Target, a beta-lactamase hydrolase-like protein from Gammaproteobacteria: MNITELSSQYFVSPQIEVSDLVSLKAQGFDVIVNNRPDGEAEDQPSSADIQAAAEQAGLRYVYNPVDLKTLSQKEVLAQDELIKADEKVFAFCRTGTRSSVLWVLANQKDEMSFVSLVAEVMKKGFDLGRCLPAMERLKKA

Starting design, a 76-residue minibinder: NEIAEELERLLERIEELAKEGIEGYIEFAYKLRALAARARRRAKKSESEIQKLVEALKDLVEAMEIVIKRKREKEQ

The site is a helical surface on the target running from Glu111 through Met112, Val115, Ala119 and Met122 to Lys123, then a loop containing Asp127 and Gly129, and finally Leu132 and Glu136. The binder meets it with its second and third helices and a loop. Below, residues numbered above 100 belong to the target and all others to the binder.

All structures and binding effects are model predictions, and experiments might find otherwise. Each step mutates the reference, meaning the best design so far, and is compared with it.

## Step 1: Leu35 and Arg38

Q: In the second helix, Leu35 rests against Glu111 and Arg38 forms a salt bridge with it. What follows from Leu35 to Gln with Arg38 to Lys?

A: The design ranks worse and is set aside. Gln35 still meets Glu111, but Lys38 hardly reaches it. The shorter side chain's loss of the salt bridge may be the cost, though neither mutation is tested alone.

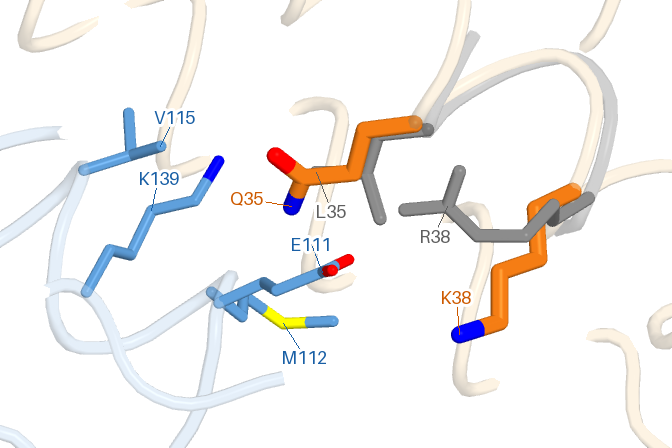
Leu35 to Gln and Arg38 to Lys near Glu111, with old side chains gray, new ones orange and target residues blue. Only one of the repeated predictions is pictured each time, with dashes for its possible hydrogen bonds; the text counts only contacts that most of the models share.

## Step 2: Gly24 and Arg70

Q: Gly24, in the loop, grazes Gly129, Leu132 and Pro133. Arg70, in the third helix, hydrogen-bonds to the Gly125 backbone. How does Gly24 to Ser with Arg70 to Thr fare?

A: Computed binding is about level, so the reference stays. Ser24 settles against Gly129, while Thr70 has no lasting contact. Arg70's hydrogen bond seems dispensable, unless gains elsewhere offset it.

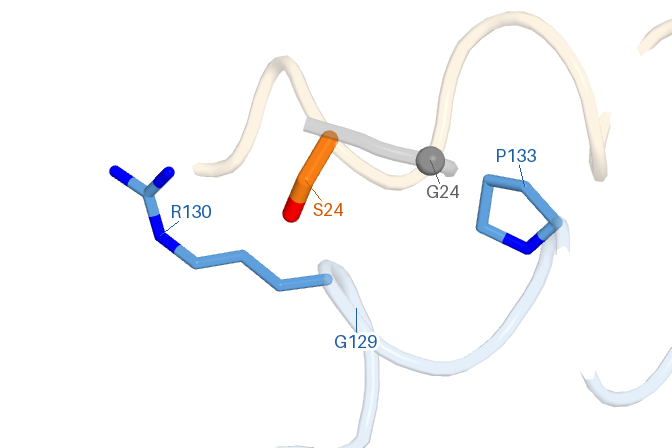
Gly24 to Ser, with Gly129, Arg130 and Pro133.

## Step 3: Lys71

Q: Lys71, late in the third helix, forms a salt bridge with Asp127. What does Lys71 to Gln do?

A: It is predicted to be harmless, but is not adopted. Gln71 only brushes Asp127. This peripheral bridge probably adds little, as is common where water competes for both charges.

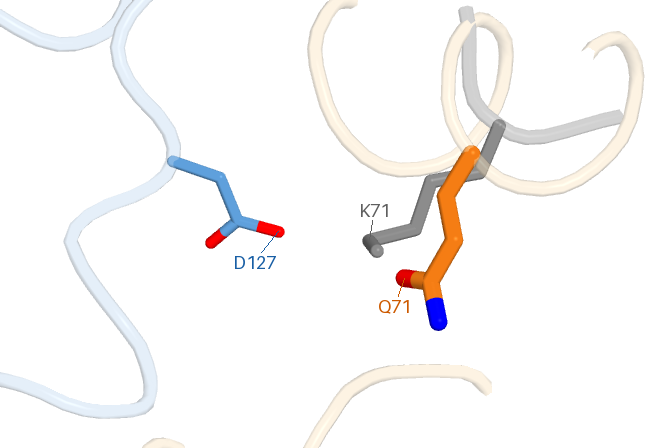
Lys71 to Gln, with Asp127.

## Step 4: Glu23 and Arg70

Q: Glu23, in the loop, makes a backbone-to-backbone hydrogen bond with Arg130, and Arg70 bonds to Gly125. What about Glu23 to Gln with Arg70 to Gln?

A: The ranking hardly moves, and the reference stands. Both bonds fade to faint contacts, while Tyr25 gains one to the Leu128 backbone. Neither lost bond looks essential.

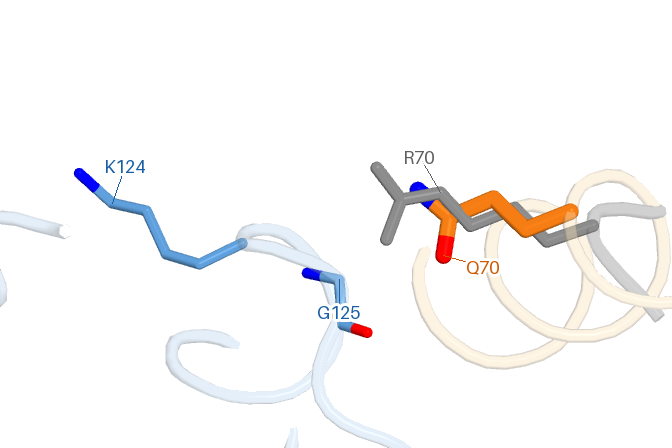
Arg70 to Gln, with Lys124 and Gly125.

## Step 5: Glu49 and Ala63

Q: Along the third helix, Glu49 lies against Met112, and Ala63 against Ala119 and Met122. What comes of Glu49 to Met with Ala63 to Val?

A: Computed binding goes down sharply, and the pair is dropped. Met49 scarcely meets Met112. Val63 touches Met122 and Lys123, but both it and Leu60 lose Ala119, and Ala56 loses Val115. The branched valine may hold the helices apart where alanine lets them close.

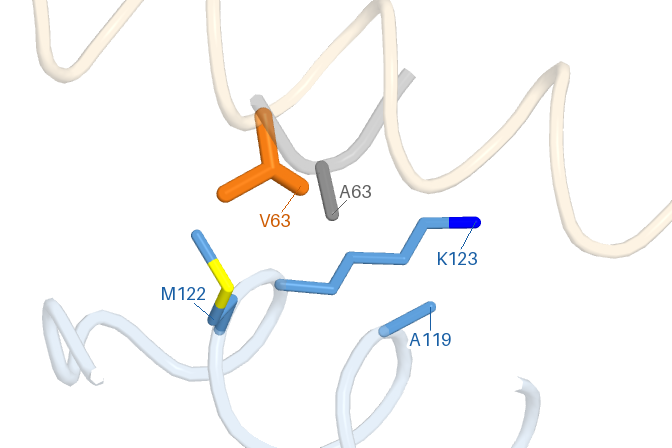
Ala63 to Val, with Ala119, Met122 and Lys123.

## Step 6: Tyr25

Q: Tyr25, early in the second helix, nestles against Met122, Gly129 and Leu132 and hydrogen-bonds to Asp127. What is the effect of Tyr25 to His?

A: It is expected to hurt badly, so tyrosine stays. The binder can no longer be placed with confidence. Histidine is shorter and more polar, and probably cannot both cover the hydrophobic patch and reach Asp127.

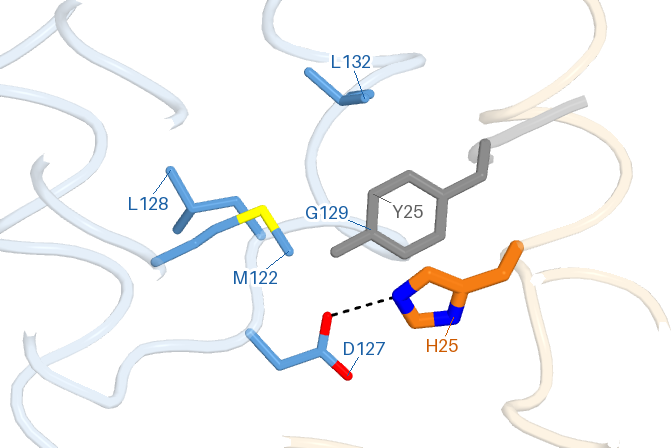
Tyr25 to His, with Met122, Asp127, Leu128, Gly129 and Leu132.

## Step 7: Glu23 and Leu57

Q: Glu23 has its backbone bond to Arg130, and Leu57, in the third helix, only skims Val115. How does Glu23 to Ala with Leu57 to Gln rank?

A: Far worse, with no reliable binding arrangement, and it is discarded. The old contacts do not explain this. Leu57 may support the binder's own core, where polar glutamine would fit poorly.

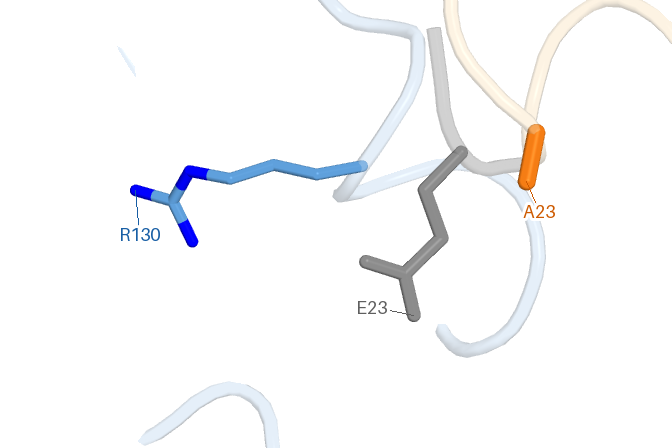
Glu23 to Ala, with Arg130.

## Step 8: Tyr25 and Leu60

Q: Tyr25 spans Met122, Asp127, Gly129 and Leu132, while Leu60, midway along the third helix, covers Val115 and Ala119. What happens with Tyr25 to Gln and Leu60 to Met?

A: The pair is predicted to be harmful and is not kept. Gln25 retains only Gly129, and Met60 shifts to Val118, Ala119 and Met122. Given step 6, losing the tyrosine is a likely cause.

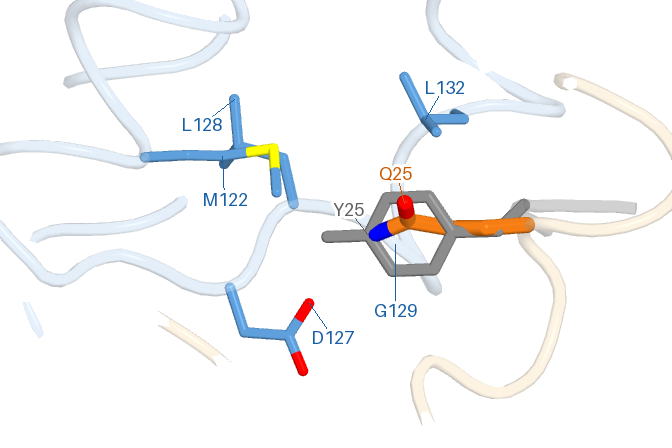
Tyr25 to Gln, with Met122, Asp127, Gly129 and Leu132.

## Step 9: Asp59 and Met64

Q: In the third helix, Asp59 forms a salt bridge with Lys123, and Met64 leans on Met122. What results from Asp59 to Asn with Met64 to Lys?

A: The design ranks much worse and is rejected. Its position on the target becomes uncertain. Putting a charge against hydrophobic Met122 is a plausible cause, though the acid at 59 disappears too.

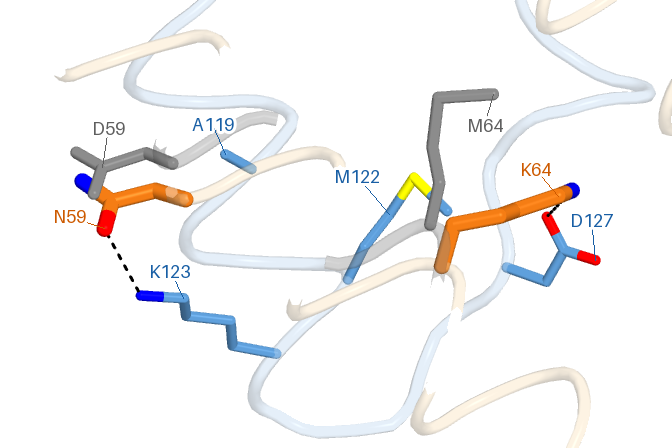
Asp59 to Asn and Met64 to Lys, with Ala119, Met122, Lys123 and Asp127.

## Step 10: Glu49 and Leu60

Q: Glu49 touches Met112, and Leu60 sits over Val115 and Ala119. How does the binder take Glu49 to Asn with Leu60 to Arg?

A: Computed binding falls steeply, leaving the reference in place. No convincing complex emerges. Arginine probably brings too much bulk and an unpaired charge into the nonpolar middle of the site.

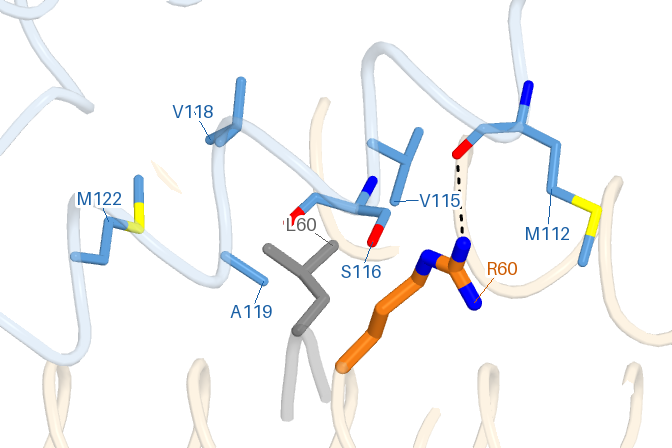
Leu60 to Arg, with Val115, Val118, Ala119 and Met122.

## Step 11: Ala56

Q: Ala56, in the third helix, contacts Val115. What does Ala56 to Val change?

A: It ranks better and becomes the reference. Val56 reaches Met112 and Ser116 as well as Val115, so its two extra methyl groups appear to fill spare room. Elsewhere, Tyr25 gains a hydrogen bond to the Leu128 backbone, and Glu49 leaves Met112.

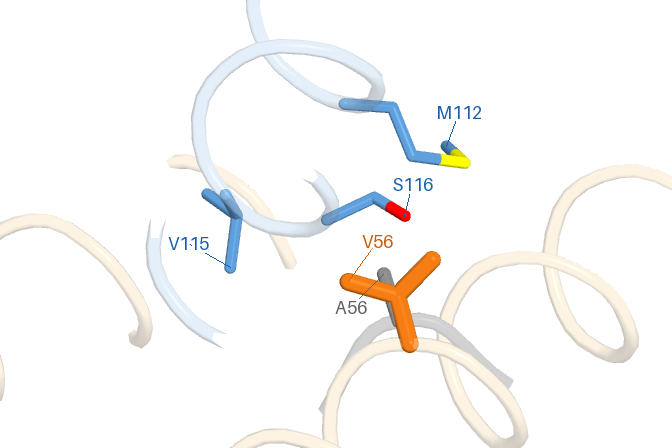
Ala56 to Val, with Met112, Val115 and Ser116.

## Step 12: Gly24 and Ala63

Q: Gly24 lightly touches Gly129 and Leu132, and Ala63 now lies against Ala119, Met122 and Lys123. What follows from Gly24 to Leu with Ala63 to Trp?

A: The pair is predicted to be very harmful and is abandoned. The binder has no dependable placement. As in step 5, position 63 may lack room for a larger side chain, although Leu24 could also crowd the target's loop.

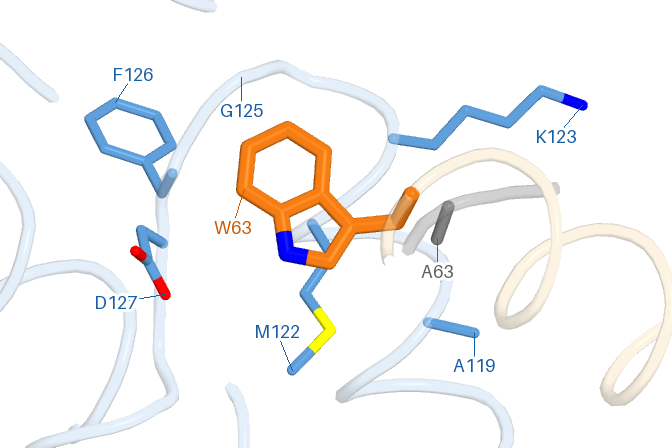
Ala63 to Trp, with Ala119, Met122, Lys123 and Asp127.

## Step 13: Leu57 and Lys71

Q: Leu57 makes marginal contact with Val115, and Lys71 lies against Asp127 in a salt bridge. How does Leu57 to Val with Lys71 to Tyr do?

A: It ranks far below the reference, which stays. Neither new residue holds a target contact, and Tyr25 loses its bond to Leu128. The salt bridge was expendable in step 3, so suspicion falls on the bulky Tyr71 or, again, on losing Leu57.

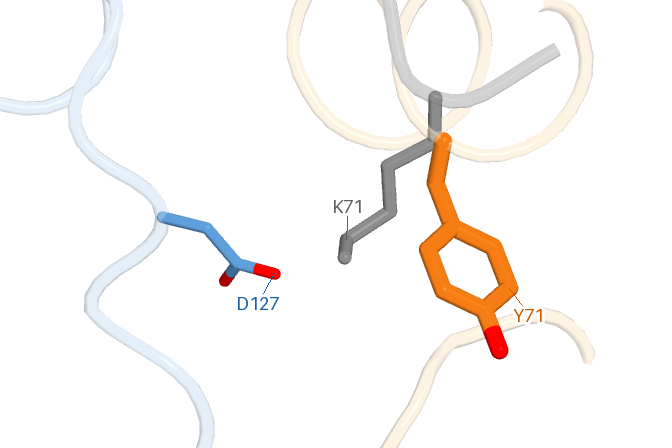
Lys71 to Tyr, with Asp127.

## Step 14: Leu53 and Met64

Q: In the third helix, Leu53 rests on Met112 and Met64 on Met122. What comes of Leu53 to Ile with Met64 to Phe?

A: Computed binding goes up, and both mutations enter the reference. Each keeps its partner, while Leu35 and Ala39 gain Met112 and Tyr25 settles against Leu128. Aromatic rings pair well with methionine, and stiffer side chains may seat the helices better, but the credit cannot be divided.

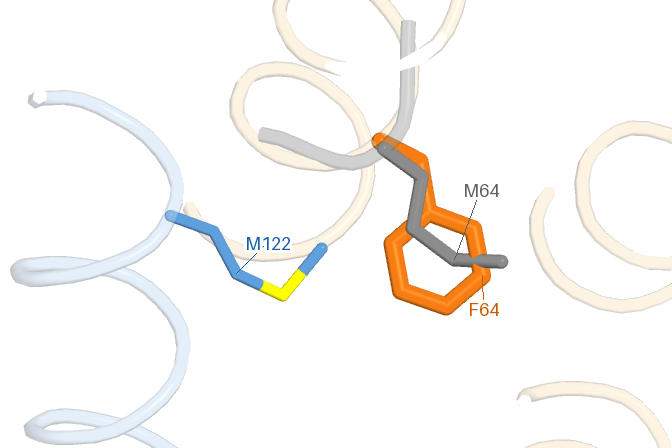
Met64 to Phe, with Met122.

## Step 15: Ile22 and Leu32

Q: Ile22, in the loop, just brushes Asp127, and Leu32, in the second helix, presses on Val115. What about Ile22 to Thr with Leu32 to Tyr?

A: This pair is expected to hurt greatly and goes no further. Thr22 grazes Gly129 and Arg130, Tyr32 still meets Val115, and Ala39 loses Met112. Such small contact changes leave the drop unexplained, though the larger ring may strain the packing.

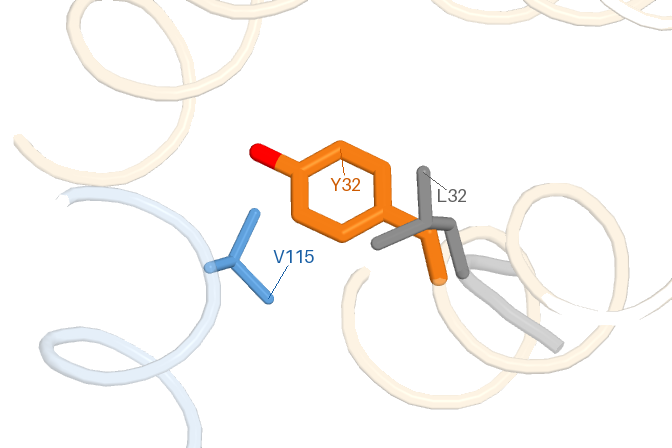
Leu32 to Tyr, with Val115.

## Step 16: Lys31 and Asp59

Q: Lys31, in the second helix, forms a salt bridge with Glu136, and Asp59 forms one with Lys123. How does Lys31 to Tyr with Asp59 to Ser compare?

A: It ranks worse, so the reference holds. Tyr31 hydrogen-bonds to Glu111 and lies against Lys139, and Ser59 hydrogen-bonds to Lys123. Both salt bridges are gone, and Leu35 and Ala39 leave Met112. The new bonds apparently do not make up for what is lost.

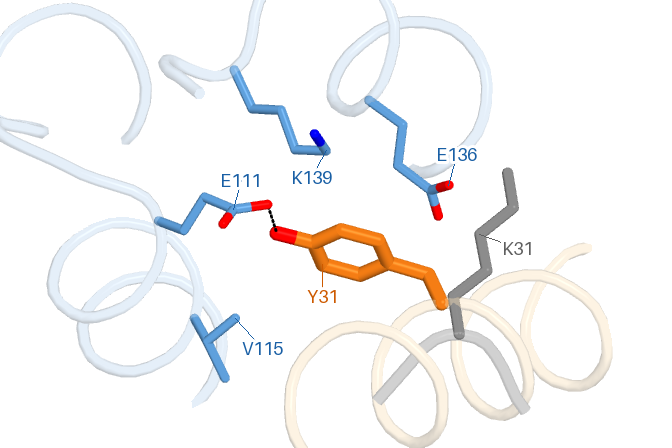
Lys31 to Tyr, with Glu111, Glu136 and Lys139.

## Step 17: Phe28 and Leu60

Q: Phe28, in the second helix, now covers Val115 and Leu132, and Leu60 covers Ala119. What is the effect of Phe28 to Met with Leu60 to Phe?

A: Computed binding drops a long way, and neither is kept. Met28 touches Phe114 and Leu132, Phe60 moves to Val115, and Tyr25 no longer rests against Leu128. Both replacements are hydrophobic, which suggests that shape matters here as well.

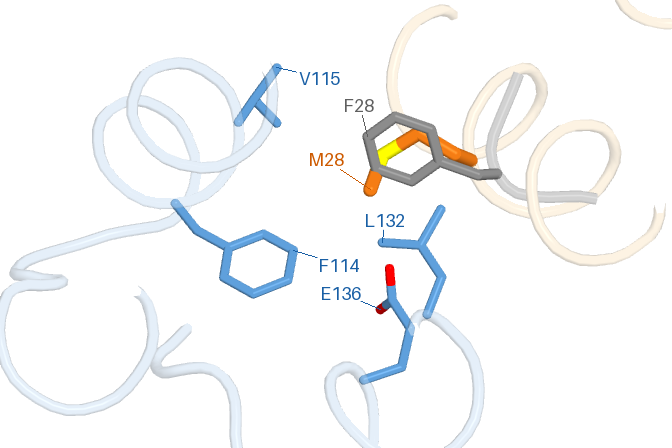
Phe28 to Met, with Phe114, Val115, Leu132 and Glu136.

## Step 18: Lys31

Q: Lys31 pairs with Glu136. What does Lys31 to Ser do on its own?

A: It is predicted to be harmless, and the reference is unchanged. Ser31 makes only glancing contact with Glu136 and Lys139. Leu35 and Ala39 again leave Met112, so neither that loss nor this salt bridge alone seems to explain step 16.

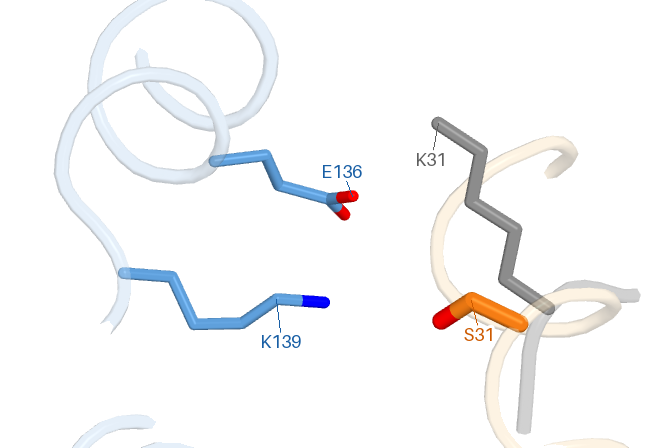
Lys31 to Ser, with Glu136 and Lys139.

## Step 19: Leu35 and Asp59

Q: Leu35 touches Glu111 and Met112, and Asp59 lies against Lys123 in a salt bridge. What results from Leu35 to Thr with Asp59 to Ser?

A: The pair is predicted to be helpful and becomes the reference. Thr35 contacts only Glu111, and Ser59 hydrogen-bonds to Lys123. The contacts do not explain the gain, though small polar threonine may suit a charged neighbor better than leucine. Ser59 appears here and in step 16, which hints that Tyr31 was the trouble there.

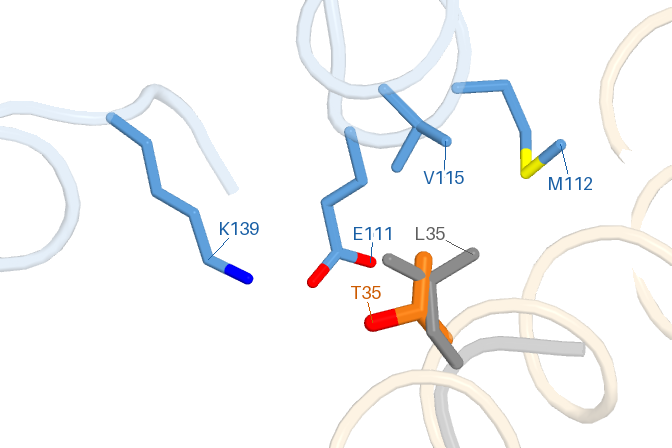
Leu35 to Thr, with Glu111, Met112, Val115 and Lys139.

## The best design

The design from step 19 is the best overall: NEIAEELERLLERIEELAKEGIEGYIEFAYKLRATAARARRRAKKSESEIQKIVEVLKSLVEAFEIVIKRKREKEQ

It carries Leu35 to Thr, Leu53 to Ile, Ala56 to Val, Asp59 to Ser and Met64 to Phe. It ranks far better than the start, and its interface is predicted with confidence.

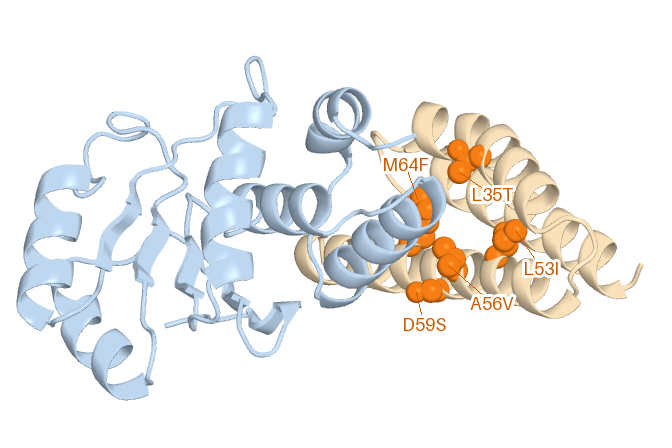
The final complex, with the target pale blue, the binder pale orange and side chains that differ from the start as orange spheres.

## What this target wants

The predictions favor tyrosine at binder position 25, covering Met122 and Leu132 while hydrogen-bonding to Asp127 and the loop backbone. They also favor closely fitted nonpolar side chains along the target's helix: Ile53 and Val56 at Met112, Phe28 and Leu32 at Val115, Leu60 and a small Ala63 at Ala119, and Phe64 at Met122. Only Tyr25 and Val56 among these are supported by single mutations.

The edges look more forgiving. Lys31, Arg70 and Lys71 can give way to neutral polar residues, and small polar side chains serve at 35 and 59. Arg38's salt bridge with Glu111 may be worth keeping.

The predictions argue against replacing Tyr25 and, less certainly because the mutations came in pairs, against charges at 60 or 64, extra bulk at 32, 60 or 63, tyrosine at 31 or 71, and changing Leu57.